Designing a minibinder against a Campylobacter CDC27 family protein

The target is a CDC27 family protein from Campylobacter, possibly a single domain of it: MKVDKNSLEEKFYASNDILYSLKLAQNAYDNRRYDEAIKWALISNEIDKDSAKSWIIFAKANYKKGNKQDALIALENFNSRVSNPEVIATIKQMKNGDLR

The starting design is a helical minibinder of 78 residues: SEEEAVEEIIEEVTEEAKEKKEELGPGADKSKIALEAVIRLFERLEELDEKYPGAIDSKKLIYYYRRIREGVDEVLNQ

The site is mostly helical. It offers nonpolar side chains, including the target's F12, I38, L42, I43, I47 and F58, alongside the charged D35, K39, E46, K49 and K65. The binder meets it with its second and third helices. All structures and binding effects here are inferred by computation, not observed in experiments. Every edit is to the binder, and each mutant is built from and compared with the best design so far.

1. Is the target predicted to be bound less tightly after F42L and D57R? Yes, much less tightly, so neither edit is kept. On the binder's second helix, leucine 42 still meets the target's K39, L42 and I43, though with less surface to offer than phenylalanine. In the loop before the third helix, D57R removes a negative charge near the target's D35, but the arginine finds no lasting partner. The binder's S58 trades its backbone hydrogen bond to D35 for a hydrogen bond to N67. Either edit could be responsible for the loss.

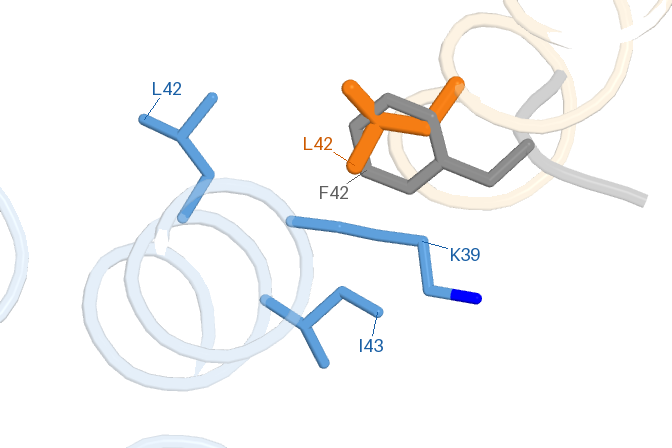
F42L is shown against the target's K39, L42 and I43, with the old side chain gray, the new one orange and target residues blue. Here and below, any dashes link polar atoms that lie close in one sampled model; some don't hold up in repeat predictions, and the text doesn't count them.

2. Can you tell me whether F42L with I62D improves or worsens predicted binding? It worsens it, and the starting design stays. Leucine 42 again keeps the phenylalanine's partners. On the third helix, I62 lies against the target's I38 and F58, whereas aspartate reaches only F58. A charge among nonpolar groups is probably costly, since it sheds water without gaining a partner, but F42L may share the blame.

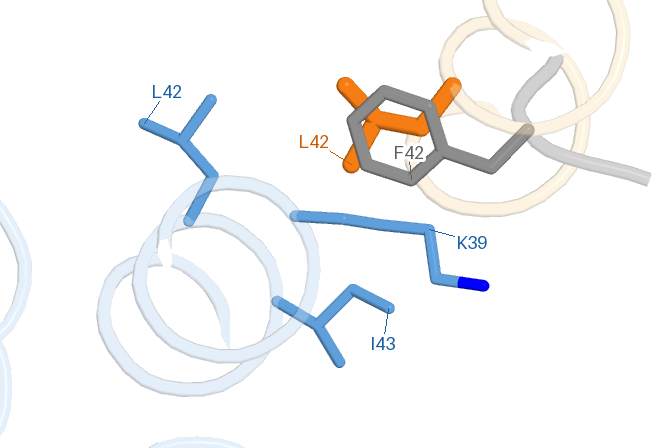
F42L is shown with the target's K39, L42 and I43.

3. Is V38R expected to be affinity-enhancing, affinity-reducing or affinity-neutral? Strongly affinity-reducing, and it is dropped. The binder's V38, on the second helix, rests against the target's E46, so an arginine might seem to offer a salt bridge. Yet the mutant cannot be placed reliably on the target, leaving its contacts unknown. A likely reading is that the space suits a compact side chain and cannot hold a long, charged one.

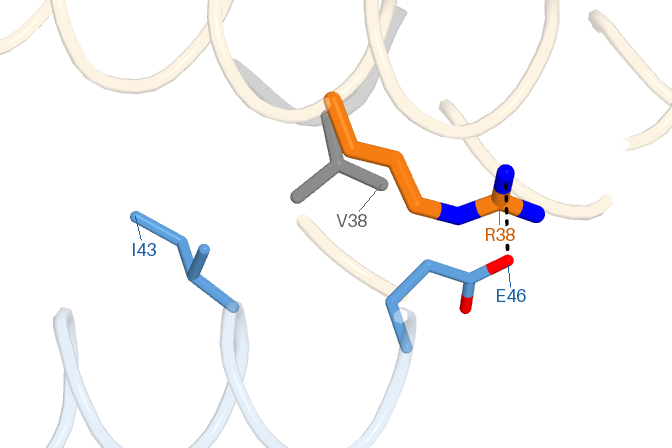
V38R is shown beside the target's I43 and E46.

4. In terms of predicted binding, is the E46D and D57E mutant an improvement or a regression? A regression, so it is set aside. The binder's E46, on the second helix, forms a salt bridge with the target's K39, and the shorter aspartate keeps it. Glutamate 57 only grazes the target's D35. The shorter reach at 46 may strain the bridge, but the contacts show no clear cause.

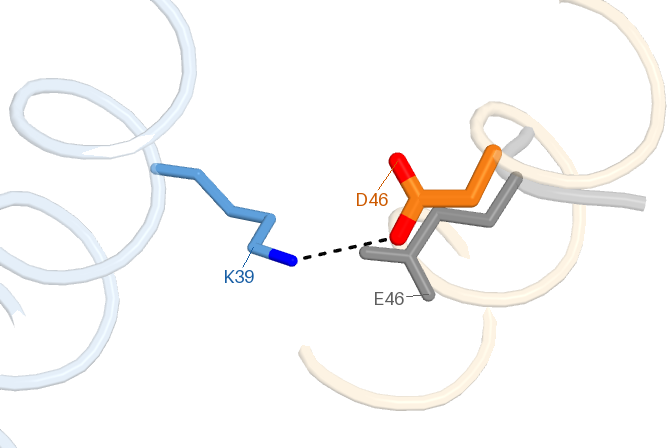
E46D is shown with the target's K39.

5. Do L35M and R69N loosen the modelled hold on the target? Yes, greatly, and both are discarded. The binder's L35, on the second helix, fits against the target's N16, E46 and I47. Its R69, on the third, makes a salt bridge with the target's E46 while lying near the like-charged K49. Methionine is more flexible than leucine and asparagine cannot form a salt bridge, but the mutant has no trustworthy binding arrangement from which to judge either effect.

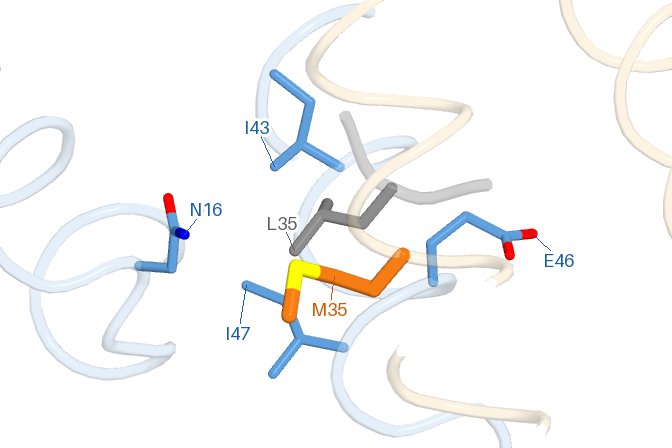
L35M is shown among the target's N16, I43, E46 and I47.

6. Do I39W and K59H improve or worsen predicted binding? They worsen it sharply and are not kept. The binder's I39, on the second helix, touches the target's F12, and K59, early in the third helix, touches the target's N67. How the mutant would sit on the target is uncertain. Tryptophan may be too bulky for its space, though the histidine's part cannot be separated out.

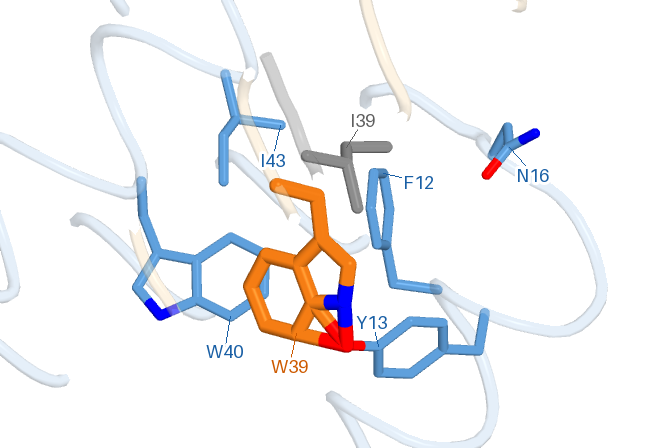
I39W is shown with the target's F12, Y13, N16, W40 and I43.

7. How would you categorise the predicted effect of I68L? Affinity-enhancing, and this mutant becomes the best design so far. Neither side chain at this third-helix position makes lasting contact with the target. Elsewhere, the binder's L35 loses touch with the target's E46, and its D57 is no longer in close opposition to the target's D35. Leucine favors helices more than isoleucine does and may settle the binder's fold, but no direct contact explains the gain.

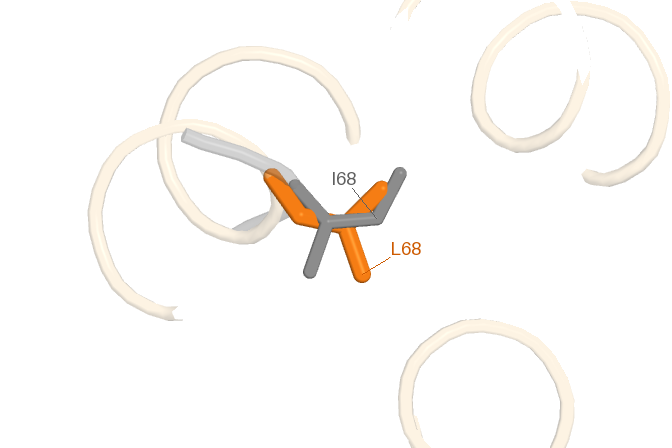
I68L is shown with no target residue near enough to draw.

8. Is the D49E mutant a predicted improvement or a regression over the best design so far? Neither; it performs about on par and is not adopted. Position 49, on the second helix, has no consistent target partner as either residue. Lengthening an acidic side chain there apparently matters little.

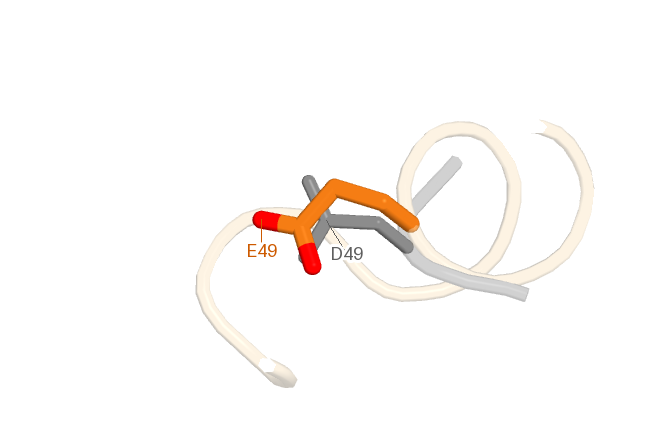
D49E is shown with no target residue in range.

9. Is the target expected to be bound less tightly after D57E alone? No, about equally tightly, and D57 stays. The aspartate now only brushes the target's D35, while glutamate brings the two negative charges close. The binder's S58 gains a hydrogen bond to D35 and its L61 loses the target's I38, so the changes may cancel. This hints that E46D caused the loss in mutant 4, although the background design differs.

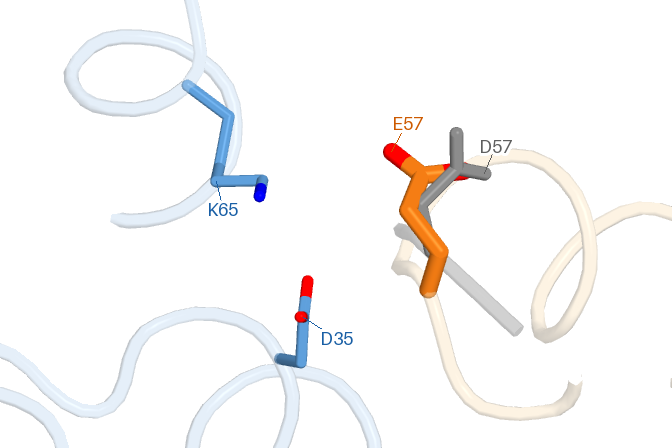
D57E is shown near the target's D35 and K65.

10. Can you tell me what I39V and K60Y do to predicted binding? They improve it, and both are carried forward. In the design they are made from, the binder's I39 touches the target's F12 and Y13; the smaller valine touches Y13 and I43. Position 60, on the third helix, stays clear of the target as lysine or tyrosine. The binder's L35 regains the target's E46, and S58 hydrogen bonds to the target's D35 without the earlier backbone link. The fit may have shifted favorably, but neither edit can be credited alone.

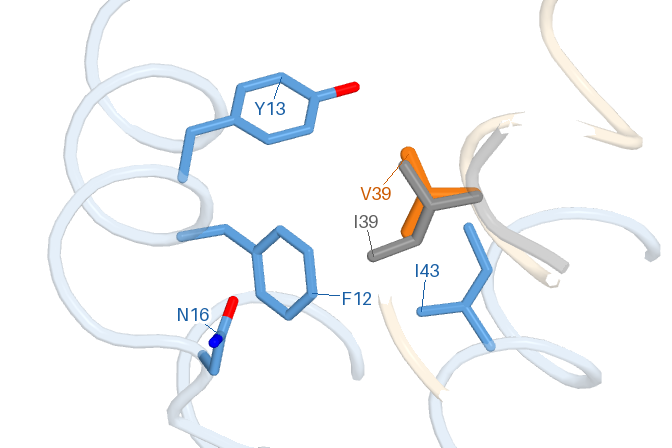
I39V is shown with the target's F12, Y13, N16 and I43.

11. Are F42Y and K59Y together predicted to enhance affinity, reduce it or leave it alone? They reduce it greatly, and both are dropped. Tyrosine 42 keeps the target's K39 and I43 but loses its L42, and tyrosine 59 gives up the lysine's contact with N67. The binder's L61 also parts from the target's I38, and its I62 from the target's L42 and W55. Losses this widespread suggest that one or both edits unseat the nonpolar center of the interface.

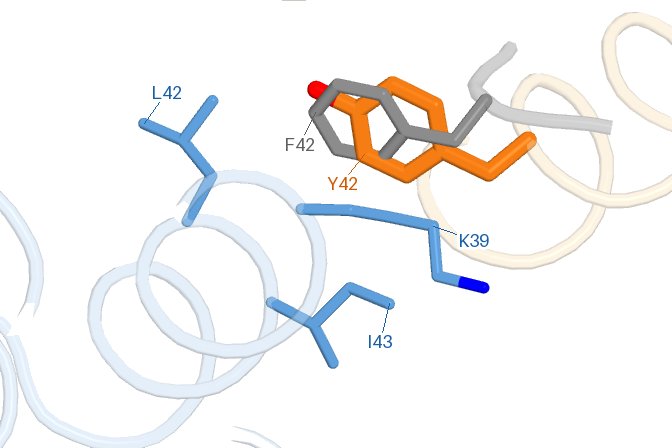
F42Y is shown beside the target's K39, L42 and I43.

12. In terms of modelled binding, are V39I and I62L an improvement or a regression? An improvement, giving a new best design so far. The restored isoleucine 39 spans the target's F12, Y13 and I43, adding F12 to what valine reaches. Leucine 62 keeps the target's W55 and F58 but lets go of its L42. The wider coverage at 39 or leucine's shape against the aromatic rings could explain the gain.

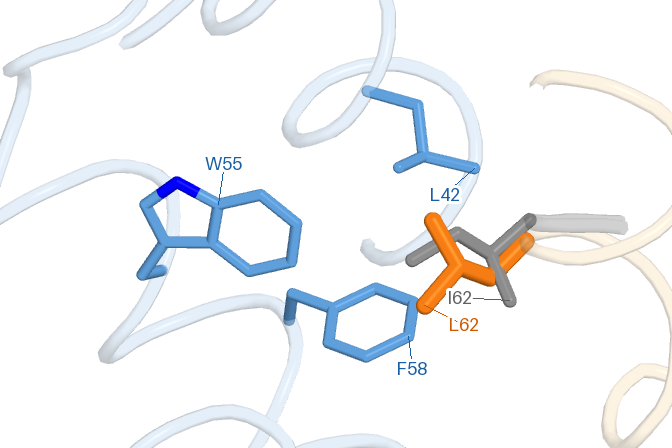
I62L is shown with the target's L42, W55 and F58.

13. Is the target predicted to be held less tightly after F42Y and L62F? Yes, far less tightly, so the binder keeps F42 and L62. Tyrosine 42 retains the phenylalanine's partners, and phenylalanine 62 adds the target's L42 to W55 and F58. The binder's Y65, however, loses that same L42, perhaps crowded out by the new ring. Both mutants with F42Y fare badly, which casts suspicion on the added hydroxyl without isolating it.

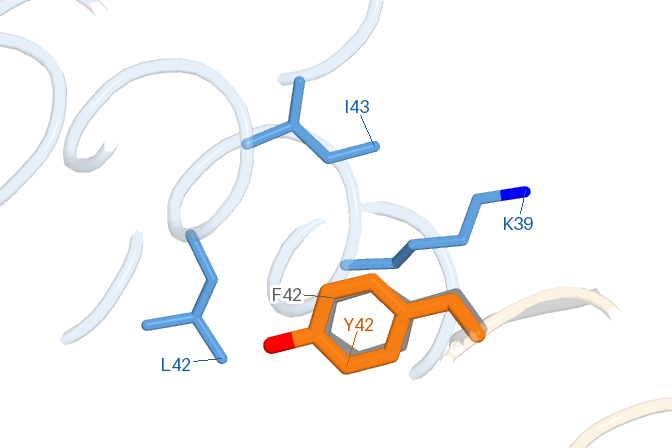
F42Y is shown facing the target's K39, L42 and I43.

14. Do Y65F and R69A improve or worsen computed binding? They worsen it greatly and are discarded. On the third helix, the binder's Y65 lies against the target's L42 and E46 and hydrogen bonds to that glutamate, with which R69 forms its salt bridge. Phenylalanine and alanine can supply neither polar link. Leaving the target's E46 without these partners may be the cause, though the mutant yields no dependable complex in which to check.

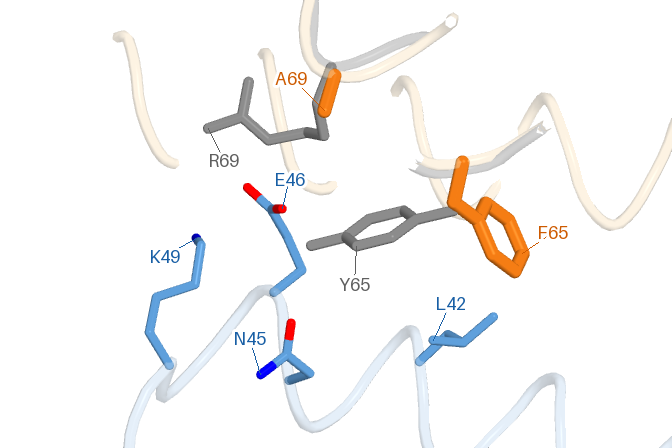
Y65F and R69A are laid onto the earlier design's pose, with the target's L42, N45, E46 and K49.

15. Where do L61Y and R69S fall on predicted affinity: enhancing, reducing or neutral? Enhancing, and both join the best design so far. On the third helix, tyrosine 61 keeps leucine's contact with the target's I38 and extends to its K39. Serine 69 gives up the salt bridge to the target's E46, but also removes a positive charge near K49. The binder's V38 now touches the target's I43, and its S58 hydrogen bonds to K65. Credit cannot be divided, but the salt bridge appears dispensable here, which points tentatively to L35M and Y65F in mutants 5 and 14.

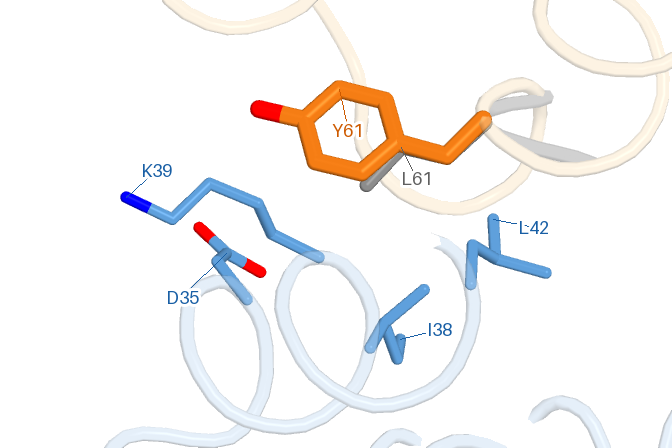
L61Y is shown with the target's D35, I38, K39 and L42.

16. Is the S69L mutant expected to be an improvement or a regression in binding? Neither; it is roughly level, and S69 stays. Serine makes only glancing contact with the target's E46, while leucine settles against it. Nonpolar contact with this charged residue seems to add little.

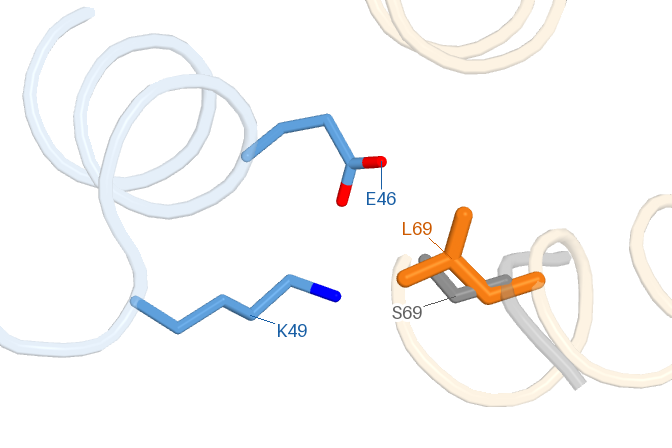
S69L is shown near the target's E46 and K49.

The best design overall is mutant 15, which carries K60Y, L61Y, I62L, I68L and R69S, with position 39 back to isoleucine. It is predicted to bind far better than the start, and its interface is modelled with confidence: SEEEAVEEIIEEVTEEAKEKKEELGPGADKSKIALEAVIRLFERLEELDEKYPGAIDSKYYLYYYRRLSEGVDEVLNQ

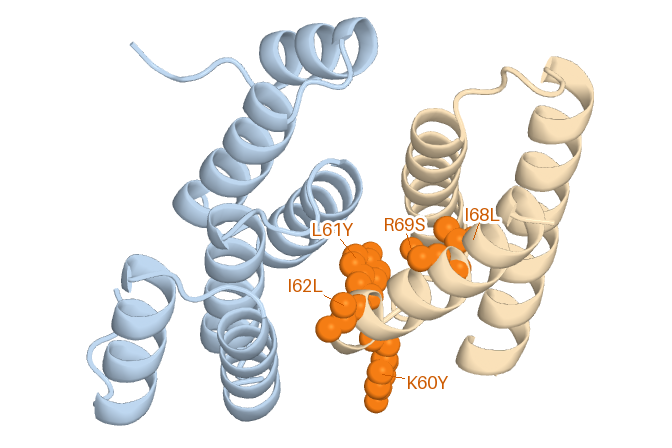
The whole final complex is shown with the target pale blue, the binder pale orange and the side chains that differ from the start as orange spheres.

What does this target want from a binder? The predictions favor a closely fitted nonpolar center. On the binder's second helix, that means leucine at 35 against the target's N16, E46 and I47, compact valine at 38, isoleucine at 39 against F12, Y13 and I43, and phenylalanine at 42 over K39, L42 and I43. On the third, it means tyrosine at 61 across the target's I38 and K39, and leucine at 62 against W55 and F58.

Around that center, the favored design keeps polar partners. The binder's E46 pairs with the target's K39, its S58 hydrogen bonds to D35 and K65, and its Y65 hydrogen bonds to N45 and E46, while its K59 rests against N67. Position 69 does about equally well with serine or leucine, and leucine at 68 appears to help indirectly.

The clearest thing to avoid is arginine at 38. With less certainty, because these edits come in pairs, the predictions also disfavor methionine at 35, tryptophan at 39, leucine or tyrosine at 42, aspartate at 46, arginine at 57, histidine or tyrosine at 59, aspartate or phenylalanine at 62, and loss of the hydroxyl at 65.